The site on this MqsR family toxin, from a type II toxin-antitoxin system of Gammaproteobacteria, poses a problem of mixed chemistry. An N-terminal loop with exposed backbone and tyrosine rings lies beside an acidic stretch of helix and strands bearing both greasy and polar side chains. A binder has to cover the nonpolar surfaces while satisfying the polar groups among them.

Target sequence: MPYYSLETIHEVAKDENKIFLSRLAQRDASNLGYTKKDIAACLKELNNSNFINTQKYNRIVMDAYRISCQVSSGNRDDIYIKLKLTSEYKVVISLGSFHLSR

Starting nanobody (VHH): QVQLQESGGGLVQAGGSLRLSCTASGRTISSFAMGWFRQAPGKDREFVAAISGSGDYTDNAGSVKGRFTISRDNAKNTVYLQMNSLKPEDTAVYYCAATTALRGPTADDVLYWGQGTQVTVSS

Residues are numbered sequentially along each chain, without an antibody numbering scheme. All structures and binding effects here are computed predictions, not experimental measurements. Each mutant is made from, and compared with, the working design, meaning the best one so far.

## Mutant 1: T100Q

Binder T100, in CDR3, packs against target L85 and forms a backbone-to-backbone hydrogen bond with target S5. Replacing it with glutamine is predicted to weaken binding greatly.

Q100 keeps both interactions, while binder S31 loses its backbone hydrogen bond to target T8. The contacts alone hardly explain so large an effect, but a long polar side chain may sit poorly against leucine. T100 stays.

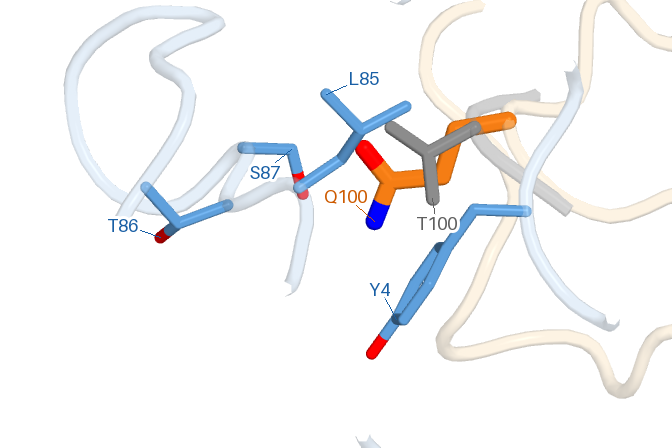
T100Q near target Y4, L85, T86 and S87, with the old side chain in gray, the new one in orange and target residues in blue. Throughout, dashed lines are the polar contacts of just the one model drawn; the description keeps to bonds found in a majority of the models.

## Mutant 2: T100R

The same threonine, lying between target S5 and L85, now becomes arginine. Predicted binding is far weaker.

R100 retains the S5 bond, touches target Y4, L85 and S87, and hydrogen bonds to the L85 backbone. However, binder F32 and L111 both lose target Y89, with L111 picking up target V91. The bulky, charged side chain probably gains its contacts at its neighbors' expense, and it is not kept.

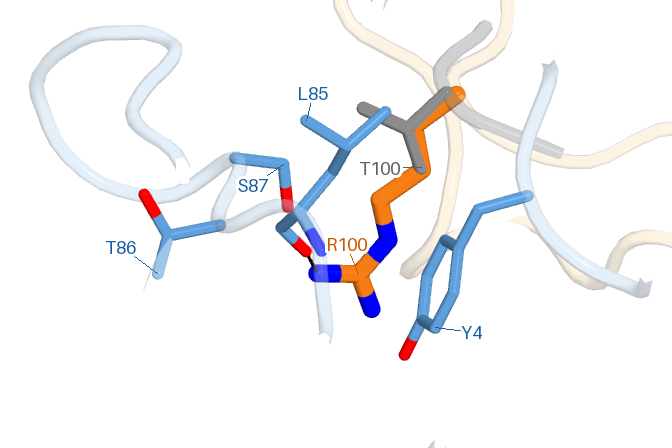
T100R beside target Y4, L85, T86 and S87.

## Mutant 3: T100V

Valine preserves the branched shape of T100, still resting on target L85, but swaps its hydroxyl for a methyl. This mutation is predicted to strengthen binding.

V100 holds the S5 backbone bond and packs against target Y4, L85 and T86, suggesting that this spot suits a compact nonpolar group. The bond from binder S31 to target T8 disappears here too, so its loss is unlikely to explain the glutamine result by itself. T100V enters the working design.

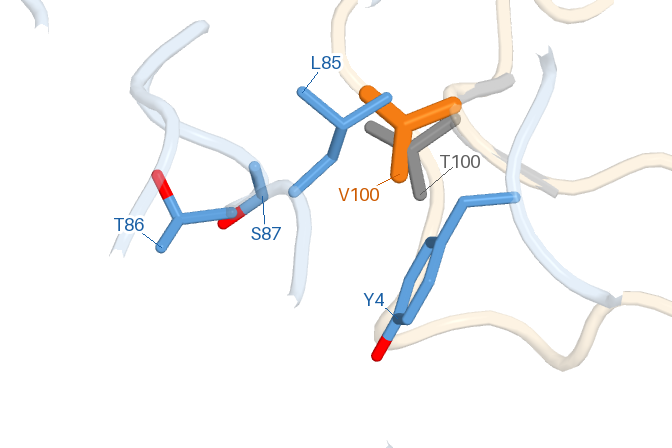
T100V with target Y4, L85, T86 and S87.

## Mutant 4: D108E

Binder D108, in CDR3, only grazes target S87. Lengthening it to glutamate leaves predicted binding about the same.

E108 is just as peripheral, and the extra methylene apparently brings no partner within reach. The aspartate remains.

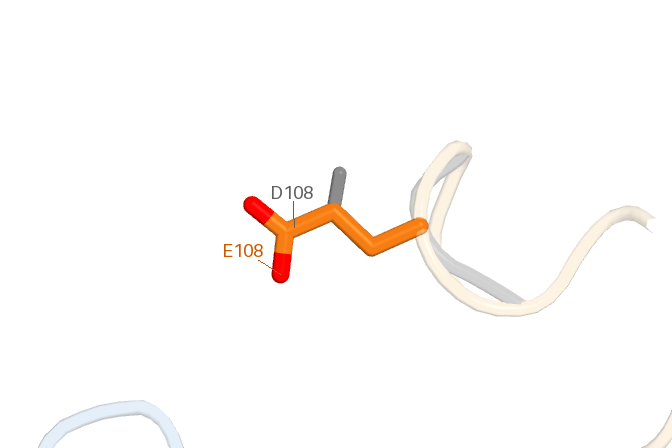
D108E, with no target residue close enough to be drawn.

## Mutant 5: S54N

In CDR2, binder S54 hydrogen bonds to target E7 through both its backbone and its side chain. Asparagine here makes little difference to predicted binding.

N54 keeps the backbone bond and trades the side-chain bond for packing against E7. The exchange seems roughly even, and serine is retained.

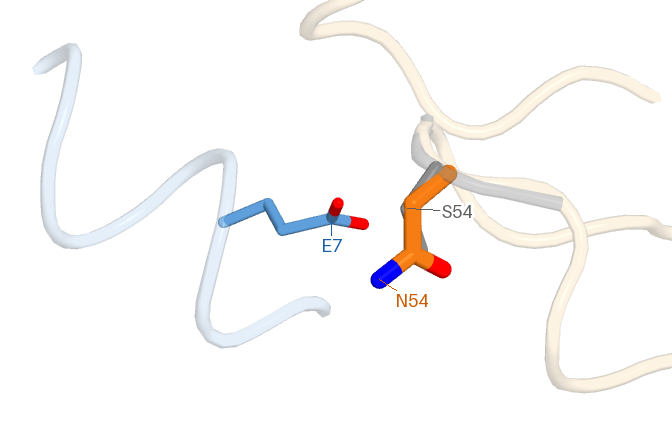
S54N next to target E7.

## Mutant 6: Y57D

The ring of binder Y57, also in CDR2, rests against target M1. An aspartate in its place is predicted to weaken binding.

D57 scarcely reaches M1, and binder R103 loses its hydrogen bonds to target T54 and the M1 backbone, although binder S31 regains its bond to target T8. A short, charged side chain is a poor cover for methionine, and the ring may also steady the target's N-terminus for R103. Y57 stays.

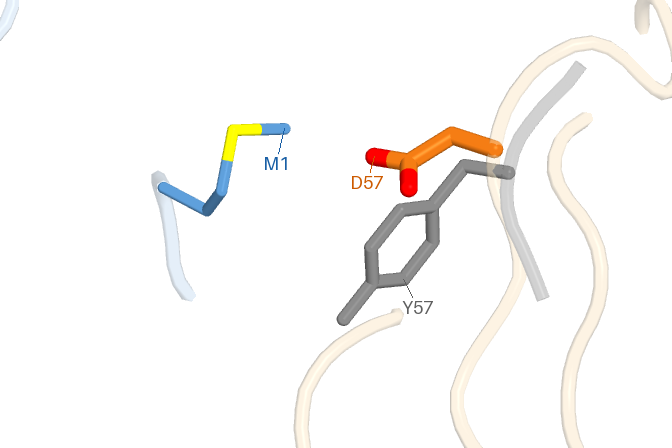
Y57D beside target M1.

## Mutant 7: S31P/L111N

Two mutations arrive together. Binder S31, in CDR1, packs against target E11, while binder L111, in CDR3, lies on target S87 and Y89. The pair is predicted to strengthen binding.

P31 still contacts E11, and N111 keeps leucine's partners while adding a hydrogen bond to the S87 backbone. Binder F32 gains packing with target T8 and E11, and binder V100 reaches target Y89. Proline may stiffen CDR1, and asparagine may satisfy an exposed backbone group, but neither can be credited separately. Both are carried forward.

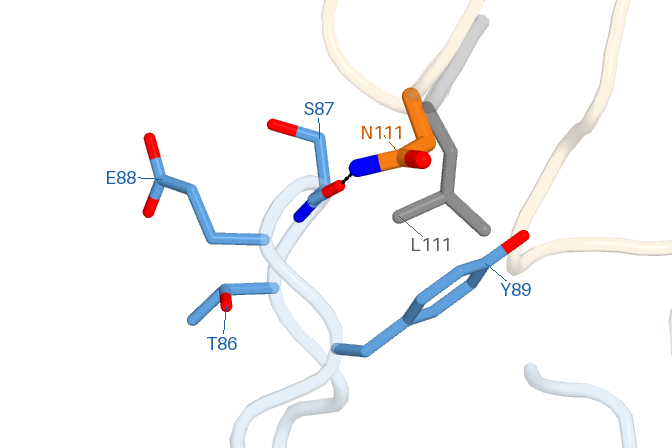
The L111N mutation of the pair, with target T86, S87, E88 and Y89.

## Mutant 8: N111S

The new binder N111, which packs on target S87 and Y89 and bonds to the S87 backbone, is shortened to serine. The model predicts stronger binding.

S111 gives up packing on S87 but keeps the backbone bond, and it now hydrogen bonds to Y89 as well as touching it. Binder Y112 also settles against Y89. A small hydroxyl-bearing residue plausibly satisfies the polar groups while letting the neighboring ring approach. The working design now carries S31P/T100V/L111S.

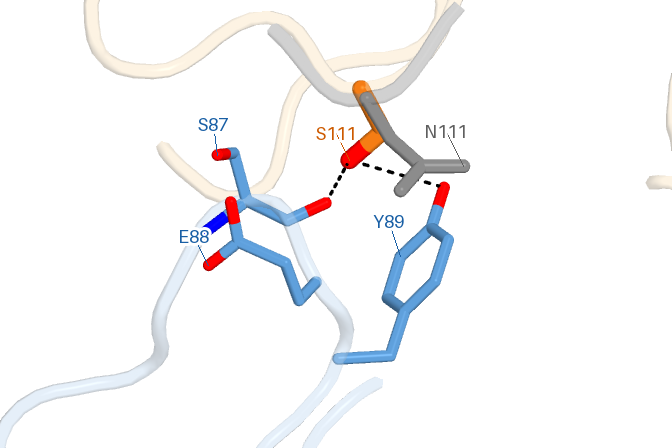
N111S with target S87, E88 and Y89.

## Mutant 9: L102Y

Binder L102, in CDR3, pairs its backbone with that of target Y3 and packs against target S5. With tyrosine here, binding is predicted to weaken.

Y102 preserves both interactions and adds contact with target M1, so the contacts do not account for the decline. A rigid ring may fit this space less comfortably than leucine, which is kept.

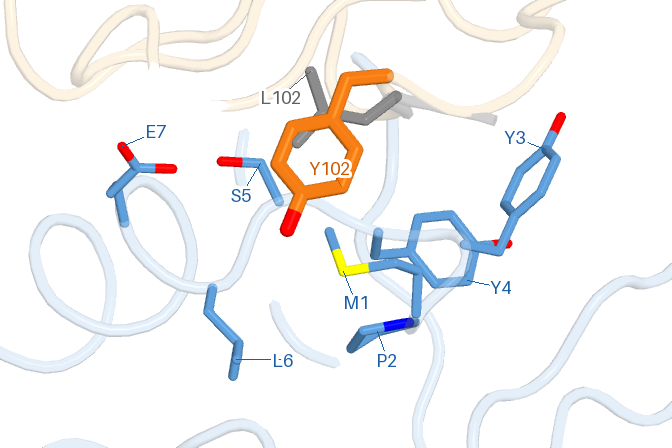
L102Y along target residues M1 through E7.

## Mutant 10: S52A

Binder S52, in CDR2, makes only glancing contact with target E7. Removing its hydroxyl to give alanine has no appreciable effect on predicted binding.

A52 is similarly marginal, so the hydroxyl probably contributes little. Binder D56 now lies near the like-charged E7, without an evident net penalty. The working design is unchanged.

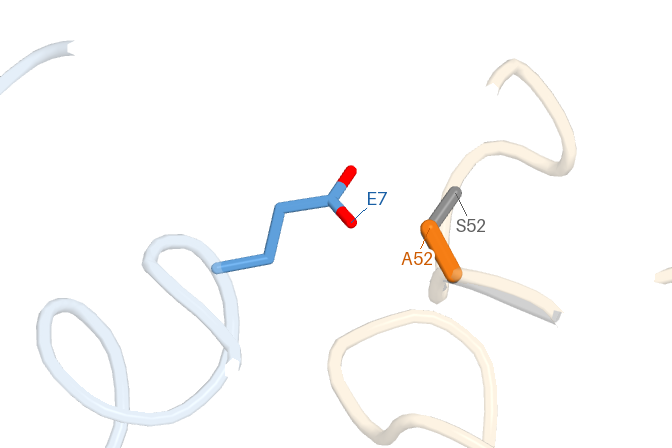
S52A near target E7.

## Mutant 11: G53R

Binder G53 hydrogen bonds through its backbone to target E7. Substituting arginine is predicted to weaken binding sharply.

The nanobody shifts its pose, and R53 finds no stable contact on the target. Binder P31 loses its packing on target E11 and a backbone bond to target T8 present in the working design, while binder F32 also leaves T8. Although a positive charge might seem to suit E7, there is probably too little room for arginine. The mutation is dropped.

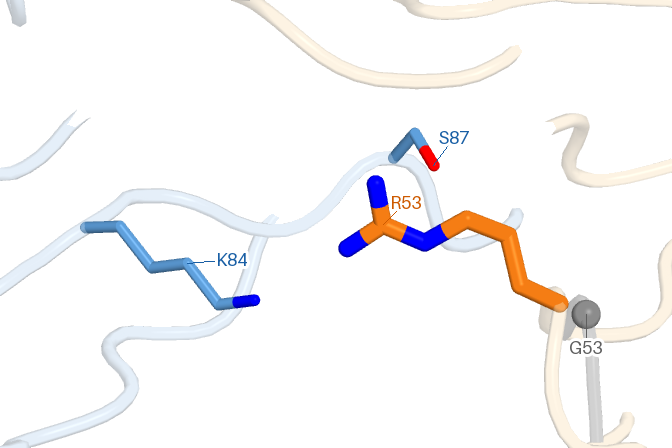
G53R near target K84 and S87, with the old binder laid onto the new pose.

## Mutant 12: G53A

The same glycine, with its backbone bond to target E7, now gains only a methyl group. Predicted binding is essentially unchanged.

A53 keeps the bond and packs against E7. This suggests that the position needs a small residue, though not strictly glycine. With no clear gain, G53 remains.

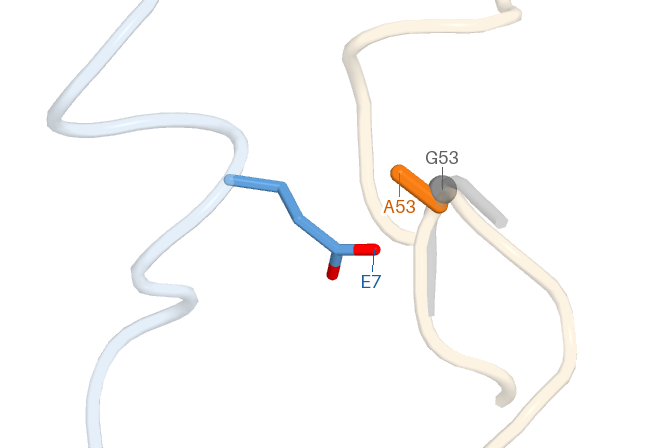
G53A against target E7.

## Mutant 13: A101W

Binder A101, in CDR3, packs against target Y3. Enlarging it to tryptophan brings a large predicted weakening of binding.

W101 still touches Y3, but binder D109 loses both its hydrogen bond and its packing with that tyrosine. Binder R103 gains a bond to the target P2 backbone yet stops packing on target M1. The indole likely crowds the arrangement around Y3, and alanine is retained.

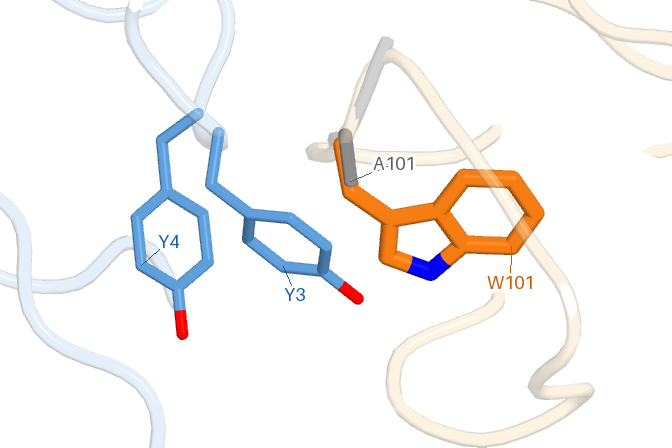
A101W beside target Y3 and Y4.

## Mutant 14: A33W

In CDR1, binder A33 just brushes target S5 and T8. Tryptophan at this position is predicted to weaken binding severely.

No reliable pose emerges, so new contacts cannot be assigned. The large ring may obstruct the approach to the target or disturb the nanobody's own loops: a lightly touching residue need not have spare room around it. A33 stays.

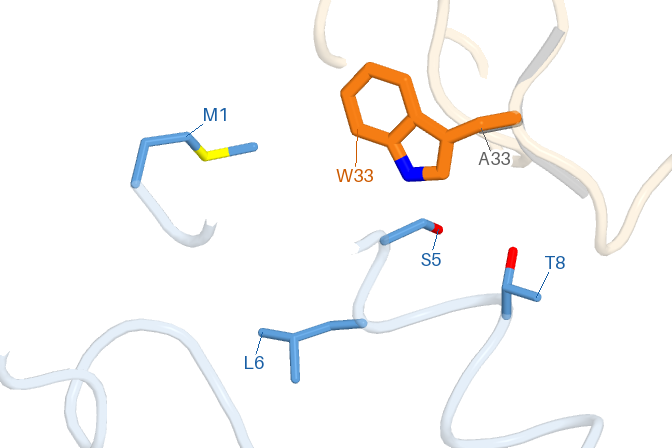
A33W laid onto the earlier design's pose, near target M1, S5, L6 and T8.

## Mutant 15: L102G

Glycine removes the side chain with which binder L102 packs on target S5, beside its backbone bond to target Y3. The prediction is for much weaker binding.

The model cannot place this mutant with confidence. Glycine could in principle make the same backbone bond, so lost packing and a more flexible CDR3 are plausible causes. Together with the tyrosine result, this points to a need for moderate bulk, and L102 is kept.

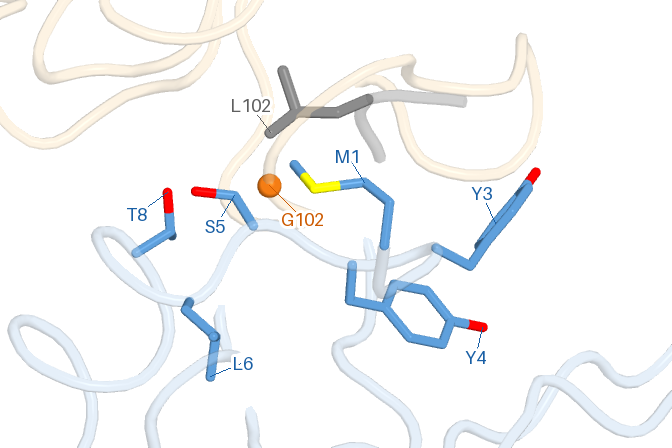
L102G laid onto the earlier design's pose, with target M1, Y3, Y4, S5, L6 and T8.

## Mutant 16: S111I

Binder S111 hydrogen bonds to target Y89 and the S87 backbone, and packs against Y89. Changing it to isoleucine is predicted to weaken binding substantially.

I111 loses these interactions and touches target V91 instead. Binder F32 leaves target E11 and Y89, while binder V100 exchanges target T86 for S87 and V91. A new backbone bond from binder D108 to target S87 evidently does not compensate. The branched, nonpolar side chain cannot replace serine's hydrogen bonding and probably displaces the surrounding packing. Serine stays.

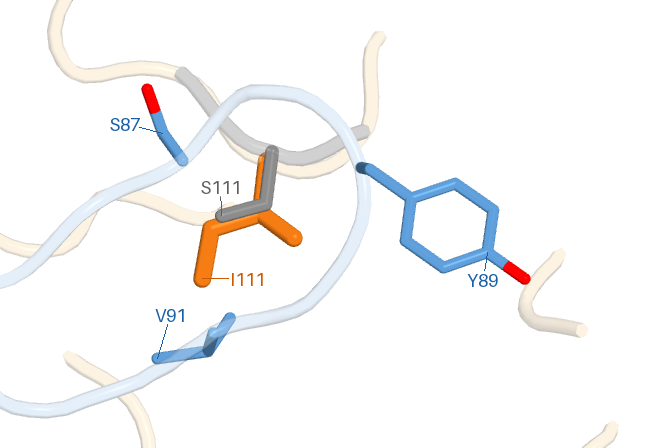
S111I with target S87, Y89 and V91.

## The resulting design

The best design overall is mutant 8, carrying S31P/T100V/L111S. It is predicted to bind far more strongly than the starting nanobody, and its interface is modelled with confidence.

Final sequence: QVQLQESGGGLVQAGGSLRLSCTASGRTISPFAMGWFRQAPGKDREFVAAISGSGDYTDNAGSVKGRFTISRDNAKNTVYLQMNSLKPEDTAVYYCAATVALRGPTADDVSYWGQGTQVTVSS

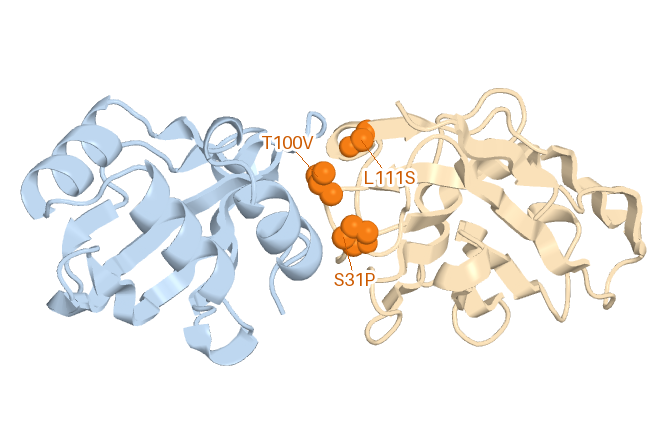
The final complex, with the target in pale blue, the binder in pale orange and side chains that differ from the start as orange spheres.

## What this target wants from a binder

The predictions favor a CDR3 that pairs its backbone with target Y3 and S5, through binder positions 102 and 100. They favor compact, nonpolar valine at 100 against target Y4, L85, T86 and Y89, small alanine at 101, and leucine at 102. Binder R103 and D109, though never mutated, hold the target's N-terminal loop, helped by the Y57 ring on target M1. At binder 111, small, polar serine is preferred for bonding to target S87 and Y89, with binder F32 and Y112 packing on that tyrosine.

Along the target helix, the predictions favor a small residue at binder 53 and backbone bonds from 53 and 54 to target E7. Binder P31 meets target T8 and E11, although its separate benefit is untested. Conservative changes at binder 52, 54 and 108 make little predicted difference.

The choices to avoid are bulk at binder 33, 53 and 101, long polar side chains at 100, aspartate at 57, glycine or tyrosine at 102, and isoleucine at 111. At this site, the predictions favor side chains that fit without displacing their neighbors over those that merely add contacts.